User: The target is acetolactate synthase from Rhodobacterales: MKRALIAGAAIWAAPLAAAEIKAPSGQVVTLYEVVLEDETRMARFLFLAPGIAVTEEAGLSYGEVQADFPWLCEGVILPALSANAWSAAEVVIAMSDREVAFGERDSTATQFFEVFRIDEGTCVWAGF

The starting design is a 67-residue minibinder: MTVAELEAEGVILQRGKPGDGLVQVAAYSPKYNRDAYITAPVKDGEDEDEVFEDAANKAWDEIKRRA

In silico complex, binder last:
Amino acid sequence: MKRALIAGAAIWAAPLAAAEIKAPSGQVVTLYEVVLEDETRMARFLFLAPGIAVTEEAGLSYGEVQADFPWLCEGVILPALSANAWSAAEVVIAMSDREVAFGERDSTATQFFEVFRIDEGTCVWAGF
Amino acid sequence: MTVAELEAEGVILQRGKPGDGLVQVAAYSPKYNRDAYITAPVKDGEDEDEVFEDAANKAWDEIKRRA
């Protein structure tokens, strides 16, 4: 039995980590890990971003995907925090051309990082 | 400290390469349960590995300062 009123949101919320997301740059990213730290109020969102790989042709540069970071923060991450009742003051977004688990090192991976502070329901670039 | 010495302290280091003559450090200390992130320019003639190492030490100092 399929029921649109309950099944739609519940069915797809569970596989968020597997969902492909098309960002404004045109790249497709996949969330593969979320690490929440209650003590520091930091939320780490790790995305697989094959398009940034530097292989034969130059992949997407940081400048080309730079706008994807705030878009992901406000459009994907804030809603995910709310839907799961997770609290965070800061958000770290990592884009990697291969899955690198939190706490691991892979020197062969291409990675970009950005940090945002959550301020009154918006993502404010925190800088480095 | 060298990168090897930082890793001996338990610091996990990841290197970001955003281009435009920049290098990023993502540092995490399980001991202090703290992250720090540094972006540093790599000037003409500078060794990127040395700039990364310097930035990694700054990130470690930040972790220790917050602990």

How does it sit?

Reply: Its strands lie against a hydrophobic patch. Binder Gln14, Gln24 and Ala26 meet target Phe113, Tyr28 meets target Phe102, and Tyr37 covers target Val92, Val115 and Phe128. Binder Glu7 and Asp35 form salt bridges with target Arg105 and Arg44, respectively. All structures and changes in binding here are computed, not measured.

User: Binder Pro18, in a loop, rests on target Tyr62, and Asp35, in strand 3, pairs with target Arg44. Does P18Y+D35L strengthen the binder's hold?

Reply: No, predicted binding gets weaker, so the starting design stays. The mutant has no reliable pose. Losing the salt bridge may hurt, but neither mutation is isolated.

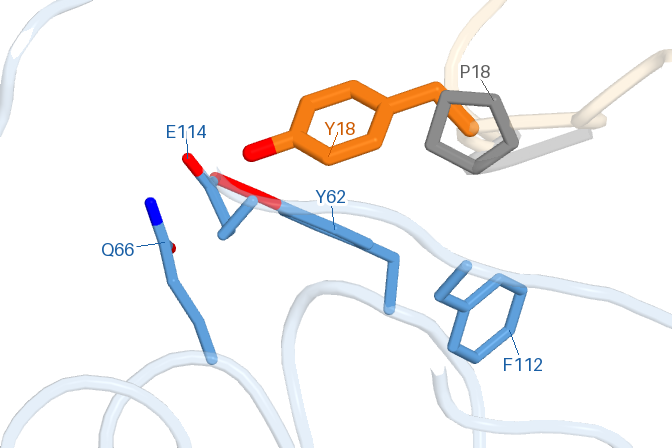
P18Y laid onto the earlier pose near target Tyr62, Gln66, Phe112 and Glu114, with the old side chain gray, the new one orange and target residues blue. Each close-up shows one of several predicted models, with close polar atoms joined by dashes; the text counts only contacts that most of the models share.

User: Binder Leu22, in strand 2, has no steady contact. Good or bad for binding: L22V?

Reply: Neither, as predicted, so it isn't kept. Valine also finds no lasting partner, which may be why shortening the side chain matters little.

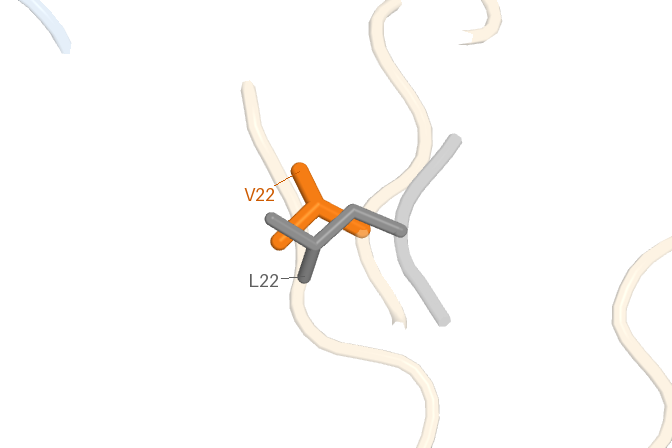
L22V, with no target residue close enough to draw.

User: Binder Leu13, in strand 1, grazes target Arg105. Explain whether L13I gains or loses affinity compared with the running best.

Reply: It gains predicted affinity and becomes the running best. Isoleucine only brushes the same arginine, so the contacts don't explain the gain.

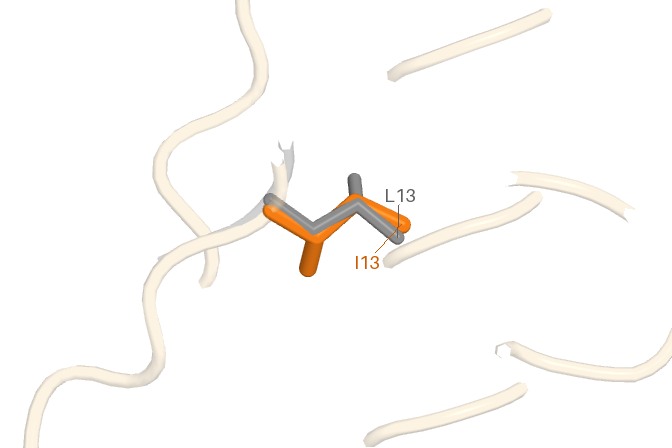
L13I, with no target residue within drawing range.

User: Binder loop residue Asp20 lightly touches target Ser61 and Gly63. Is binding better after D20Q, or not?

Reply: Better, yes, in the prediction, and it is carried forward. Gln20 hydrogen-bonds to the target's Gly63 backbone, perhaps because its longer, neutral side chain can reach and donate a bond. Binder Lys17 also gains contact with target Val54, and binder Arg34 a salt bridge with target Glu39.

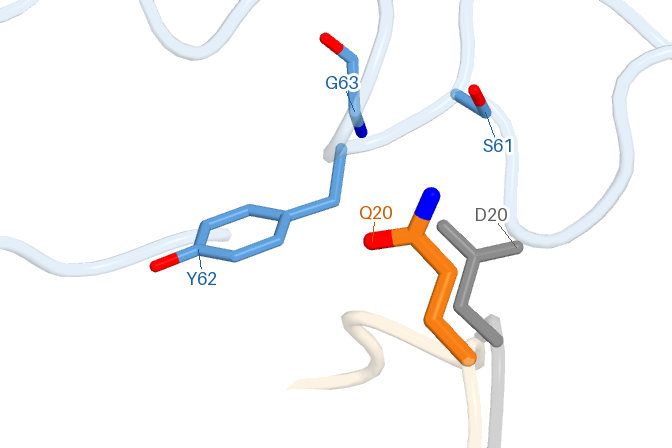
D20Q beside target Ser61, Tyr62 and Gly63.

User: Binder Lys58 and Glu62, in helix 2, have no stable target partners. Real talk, is K58Y+E62K bad news for binding?

Reply: No, good news: predicted binding rises, and both are kept. Tyr58 lies against target Phe128, while Lys62 hydrogen-bonds to that residue's backbone. Binder Thr39 gains a backbone bond with target Gly127. Together the mutations seem to secure the target's tail.

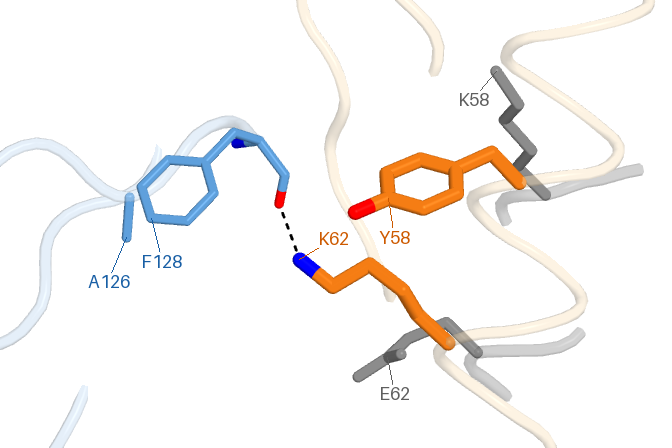
K58Y+E62K near target Ala126 and Phe128.

User: Binder Thr39, in strand 3, now has that bond to target Gly127. Does T39F strengthen the hold?

Reply: No, modelled binding gets far weaker, and threonine stays. No dependable pose emerges; a bulky ring may not fit where the backbones meet.

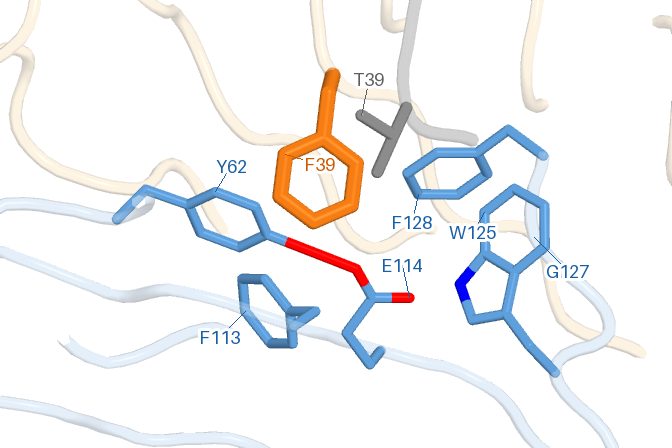
T39F among target Tyr62, Phe113, Glu114, Trp125, Gly127 and Phe128.

User: Binder Gln20 now hydrogen-bonds to target Ser61 and Gly63, and Tyr58 leans on target Phe128. Good or bad for binding: Q20D+Y58E?

Reply: Bad, by prediction, so both are dropped. Asp20 only skims target Gly63, Glu58 has no steady contact, and binder Ile38 loses its packing against target Phe128. Either mutation could be responsible.

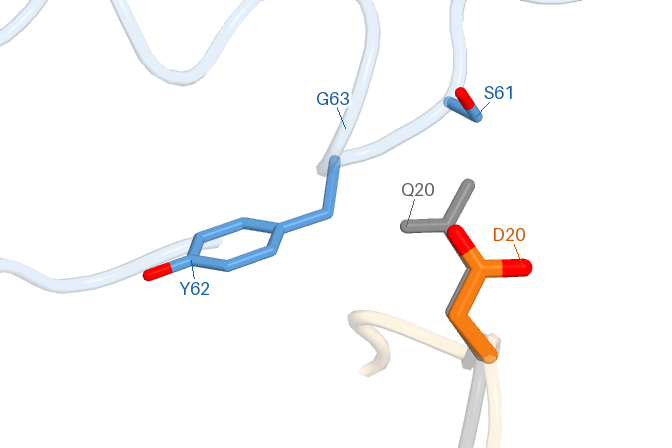
Q20D beside target Ser61, Tyr62 and Gly63.

User: Binder Ile13 just brushes target Arg105. Explain whether I13W gains or loses affinity.

Reply: It loses a great deal of predicted affinity, so isoleucine stays. Trp13 presses on that arginine and bonds to it through its own backbone, but binder Tyr37 and Tyr58 lose contact with target Phe113 and Phe128, respectively. The large ring may shift the binder, trading distant packing for local contact.

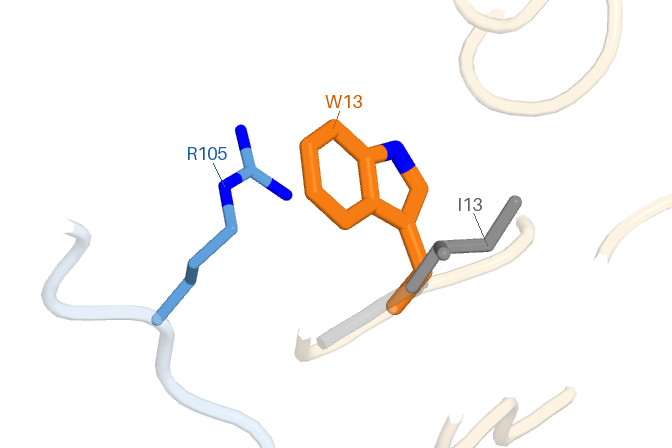
I13W next to target Arg105.

User: Binder loop residue Lys17 contacts target Thr110 and bonds to the backbones of target Ser107, Ala109 and Gln111, while Ile13 grazes target Arg105. Is binding better after I13E+K17I, or not?

Reply: Not. It's predicted to be far worse and is discarded. The pose is uncertain. Isoleucine lacks lysine's hydrogen-bonding amine, a plausible cost, though I13E may contribute.

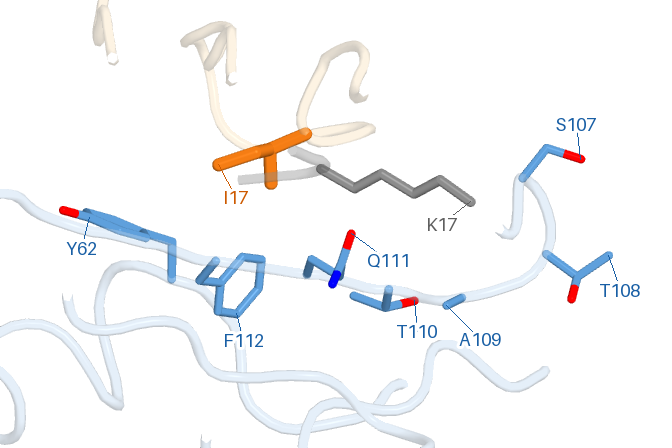
K17I near target Tyr62 and the stretch from Ser107 to Phe112.

User: Binder Asn33, in strand 3, hydrogen-bonds to target Glu37. Real talk, is N33E bad news?

Reply: Yes, computed binding suffers badly, and asparagine stays. Glu33 sits near target Glu37 and Glu39, which probably repel it. Binder Tyr58 also comes off target Phe128.

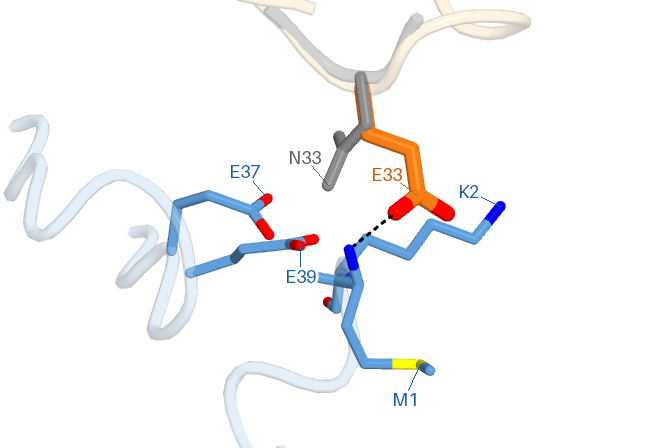
N33E near target Met1, Lys2, Glu37 and Glu39.

User: Back to binder Thr39 and its backbone bond with target Gly127. Does T39I strengthen the hold?

Reply: No, predicted binding is far weaker, so it isn't kept. The mutant cannot be placed reliably. Isoleucine branches like threonine, so its extra bulk or missing hydroxyl may be the problem.

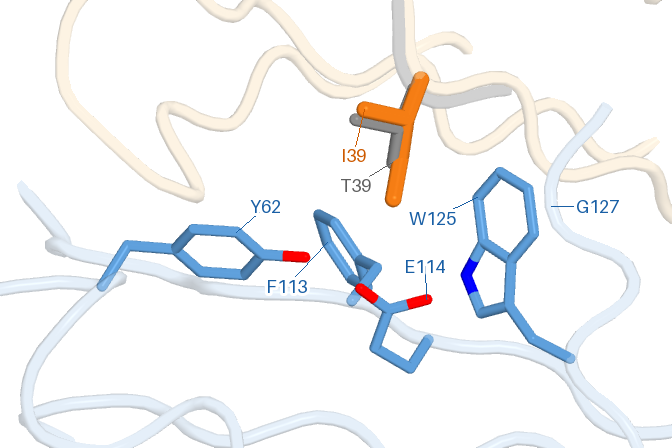
T39I laid onto the earlier pose near target Tyr62, Phe113, Glu114, Trp125 and Gly127.

User: Binder Gln20 bonds to target Ser61 and Gly63. Good or bad for binding: Q20M?

Reply: Very bad, as modelled, and glutamine stays. There is no trustworthy pose, but methionine is similar in size and lacks the amide, suggesting that hydrogen bonding matters here.

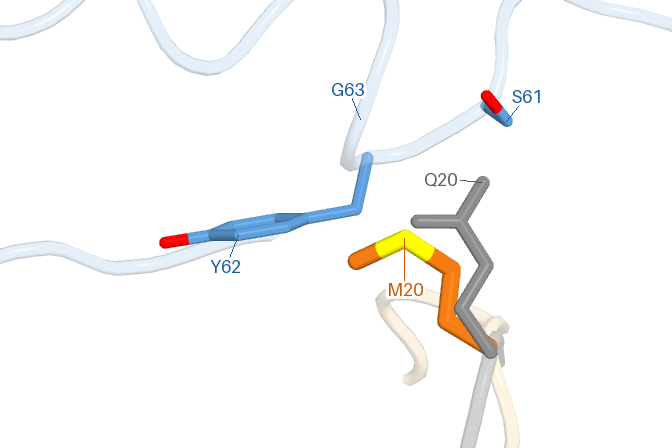
Q20M beside target Ser61, Tyr62 and Gly63.

User: Binder Tyr28, in strand 2, rests against target Phe102. Explain whether Y28D gains or loses affinity.

Reply: It loses predicted affinity heavily and is set aside. No clear pose results. A small, charged aspartate is probably a poor substitute for a ring against phenylalanine.

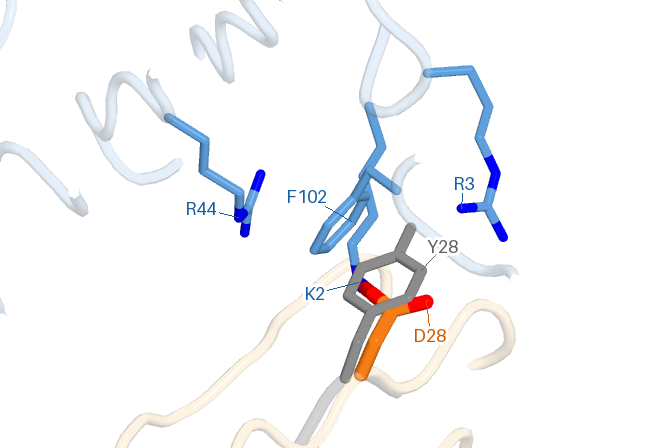
Y28D near target Lys2, Arg3, Arg44 and Phe102.

User: Binder Thr39 and Lys62 bond to the backbones of target Gly127 and Phe128, respectively. Is binding better after T39L+K62M, or not?

Reply: Not. It's computed to be far worse, so neither is kept. The placement is unresolved. Leucine fits the pattern of larger, nonpolar residues failing at binder position 39, but losing the lysine's amine could also matter.

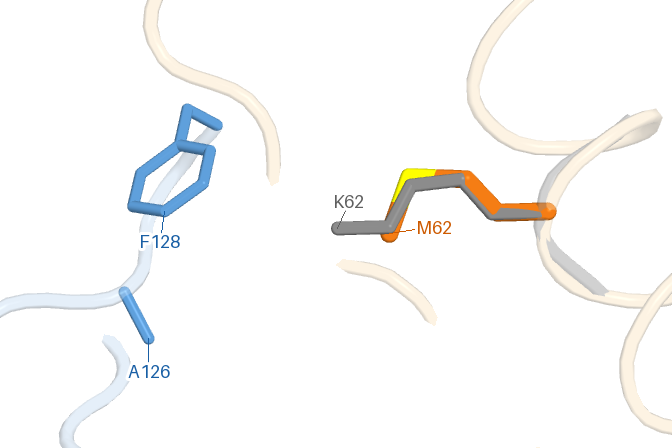
K62M laid onto the earlier pose near target Ala126 and Phe128.

User: Binder Glu7, in helix 1, forms a salt bridge with target Arg105. Real talk, is E7R bad news?

Reply: Yes, predicted binding suffers, and glutamate stays. Binder Arg7 and Gln14 both pack against that arginine, but this apparently cannot offset turning attraction into repulsion.

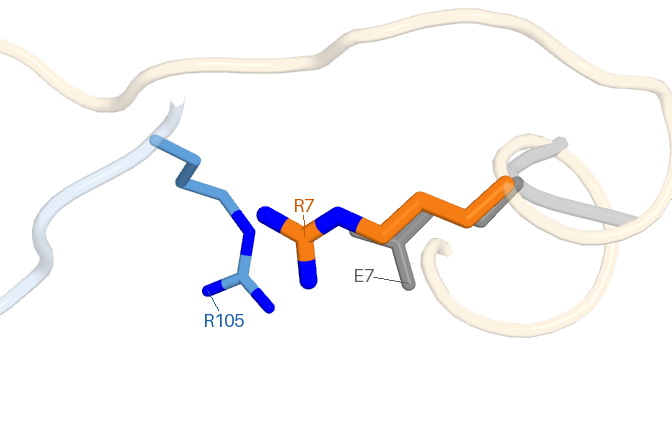
E7R next to target Arg105.

User: In the binder's loops, Gly16 skims target Gln111 and Phe113, and Pro30 has no steady contact. Does G16H+P30E strengthen the hold?

Reply: No, it is expected to be far weaker, and both are dropped. There is no reliable pose to explain why. Glycine and proline often set a loop's shape, so either replacement might distort the binder.

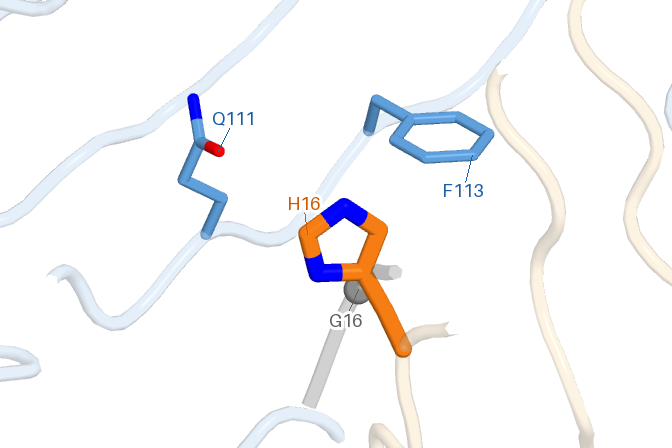
G16H near target Gln111 and Phe113.

User: Binder loop residue Gly21 has no lasting contact, while Leu22 now rests on target Tyr62. Good or bad for binding: G21D+L22V?

Reply: Good, by prediction, and both are kept. Asp21 grazes target Tyr62, and Val22 maintains the packing there. Binder Lys17 trades its bonds to target Ser107 and Ala109 for the backbones of target Ile52 and Leu60, and gains contact with target Phe112. Binder Gln14 loses its bond to target Glu104. The loop may have resettled. L22V alone was neutral, but in an earlier design, so the credit stays with the pair.

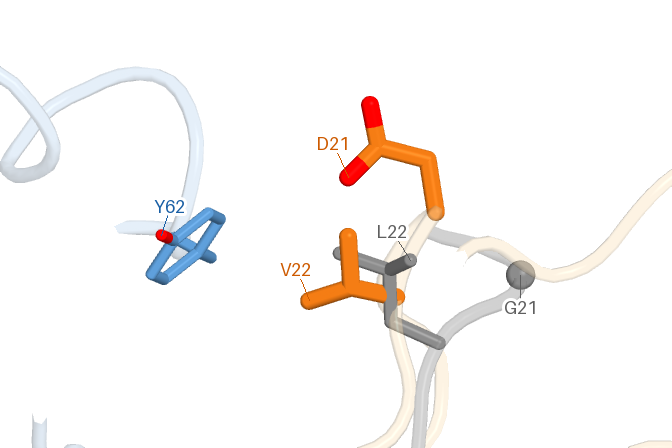
G21D+L22V beside target Tyr62.

User: Which design is best overall?

Reply: The one carrying L13I+D20Q+G21D+L22V+K58Y+E62K, predicted to bind far better than the start, with a confidently modelled interface: MTVAELEAEGVIIQRGKPGQDVVQVAAYSPKYNRDAYITAPVKDGEDEDEVFEDAANYAWDKIKRRA

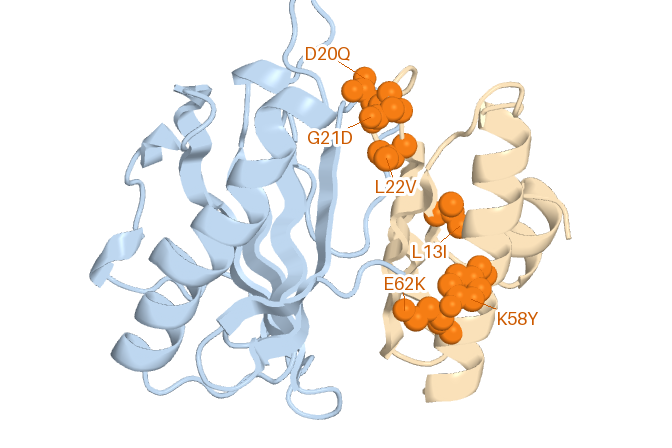
The final complex, with the target pale blue, the binder pale orange and side chains that differ from the start as orange spheres.

User: What does this target want from a binder?

Reply: The predictions favor aromatic packing on its hydrophobic surface: binder Tyr28 on target Phe102, Tyr37 on target Val92, Phe113 and Val115, and Tyr58 on target Phe128.

They also favor polar groups that reach its backbone, namely lysines at binder positions 17 and 62 and glutamines at 20 and 24. Binder position 39 suits a small, polar threonine, which in the final design bonds to target Glu114 and Gly127. Charges should be complementary, with binder Glu7, Asp35 and Arg66 facing target Arg105, Arg44 and Glu90, respectively, and neutral binder Asn33 beside target Glu37.

In the binder, the predictions argue against larger nonpolar residues at 39, tryptophan in place of isoleucine at 13, methionine at 20, negative charge at 28 or 33, and positive charge at 7.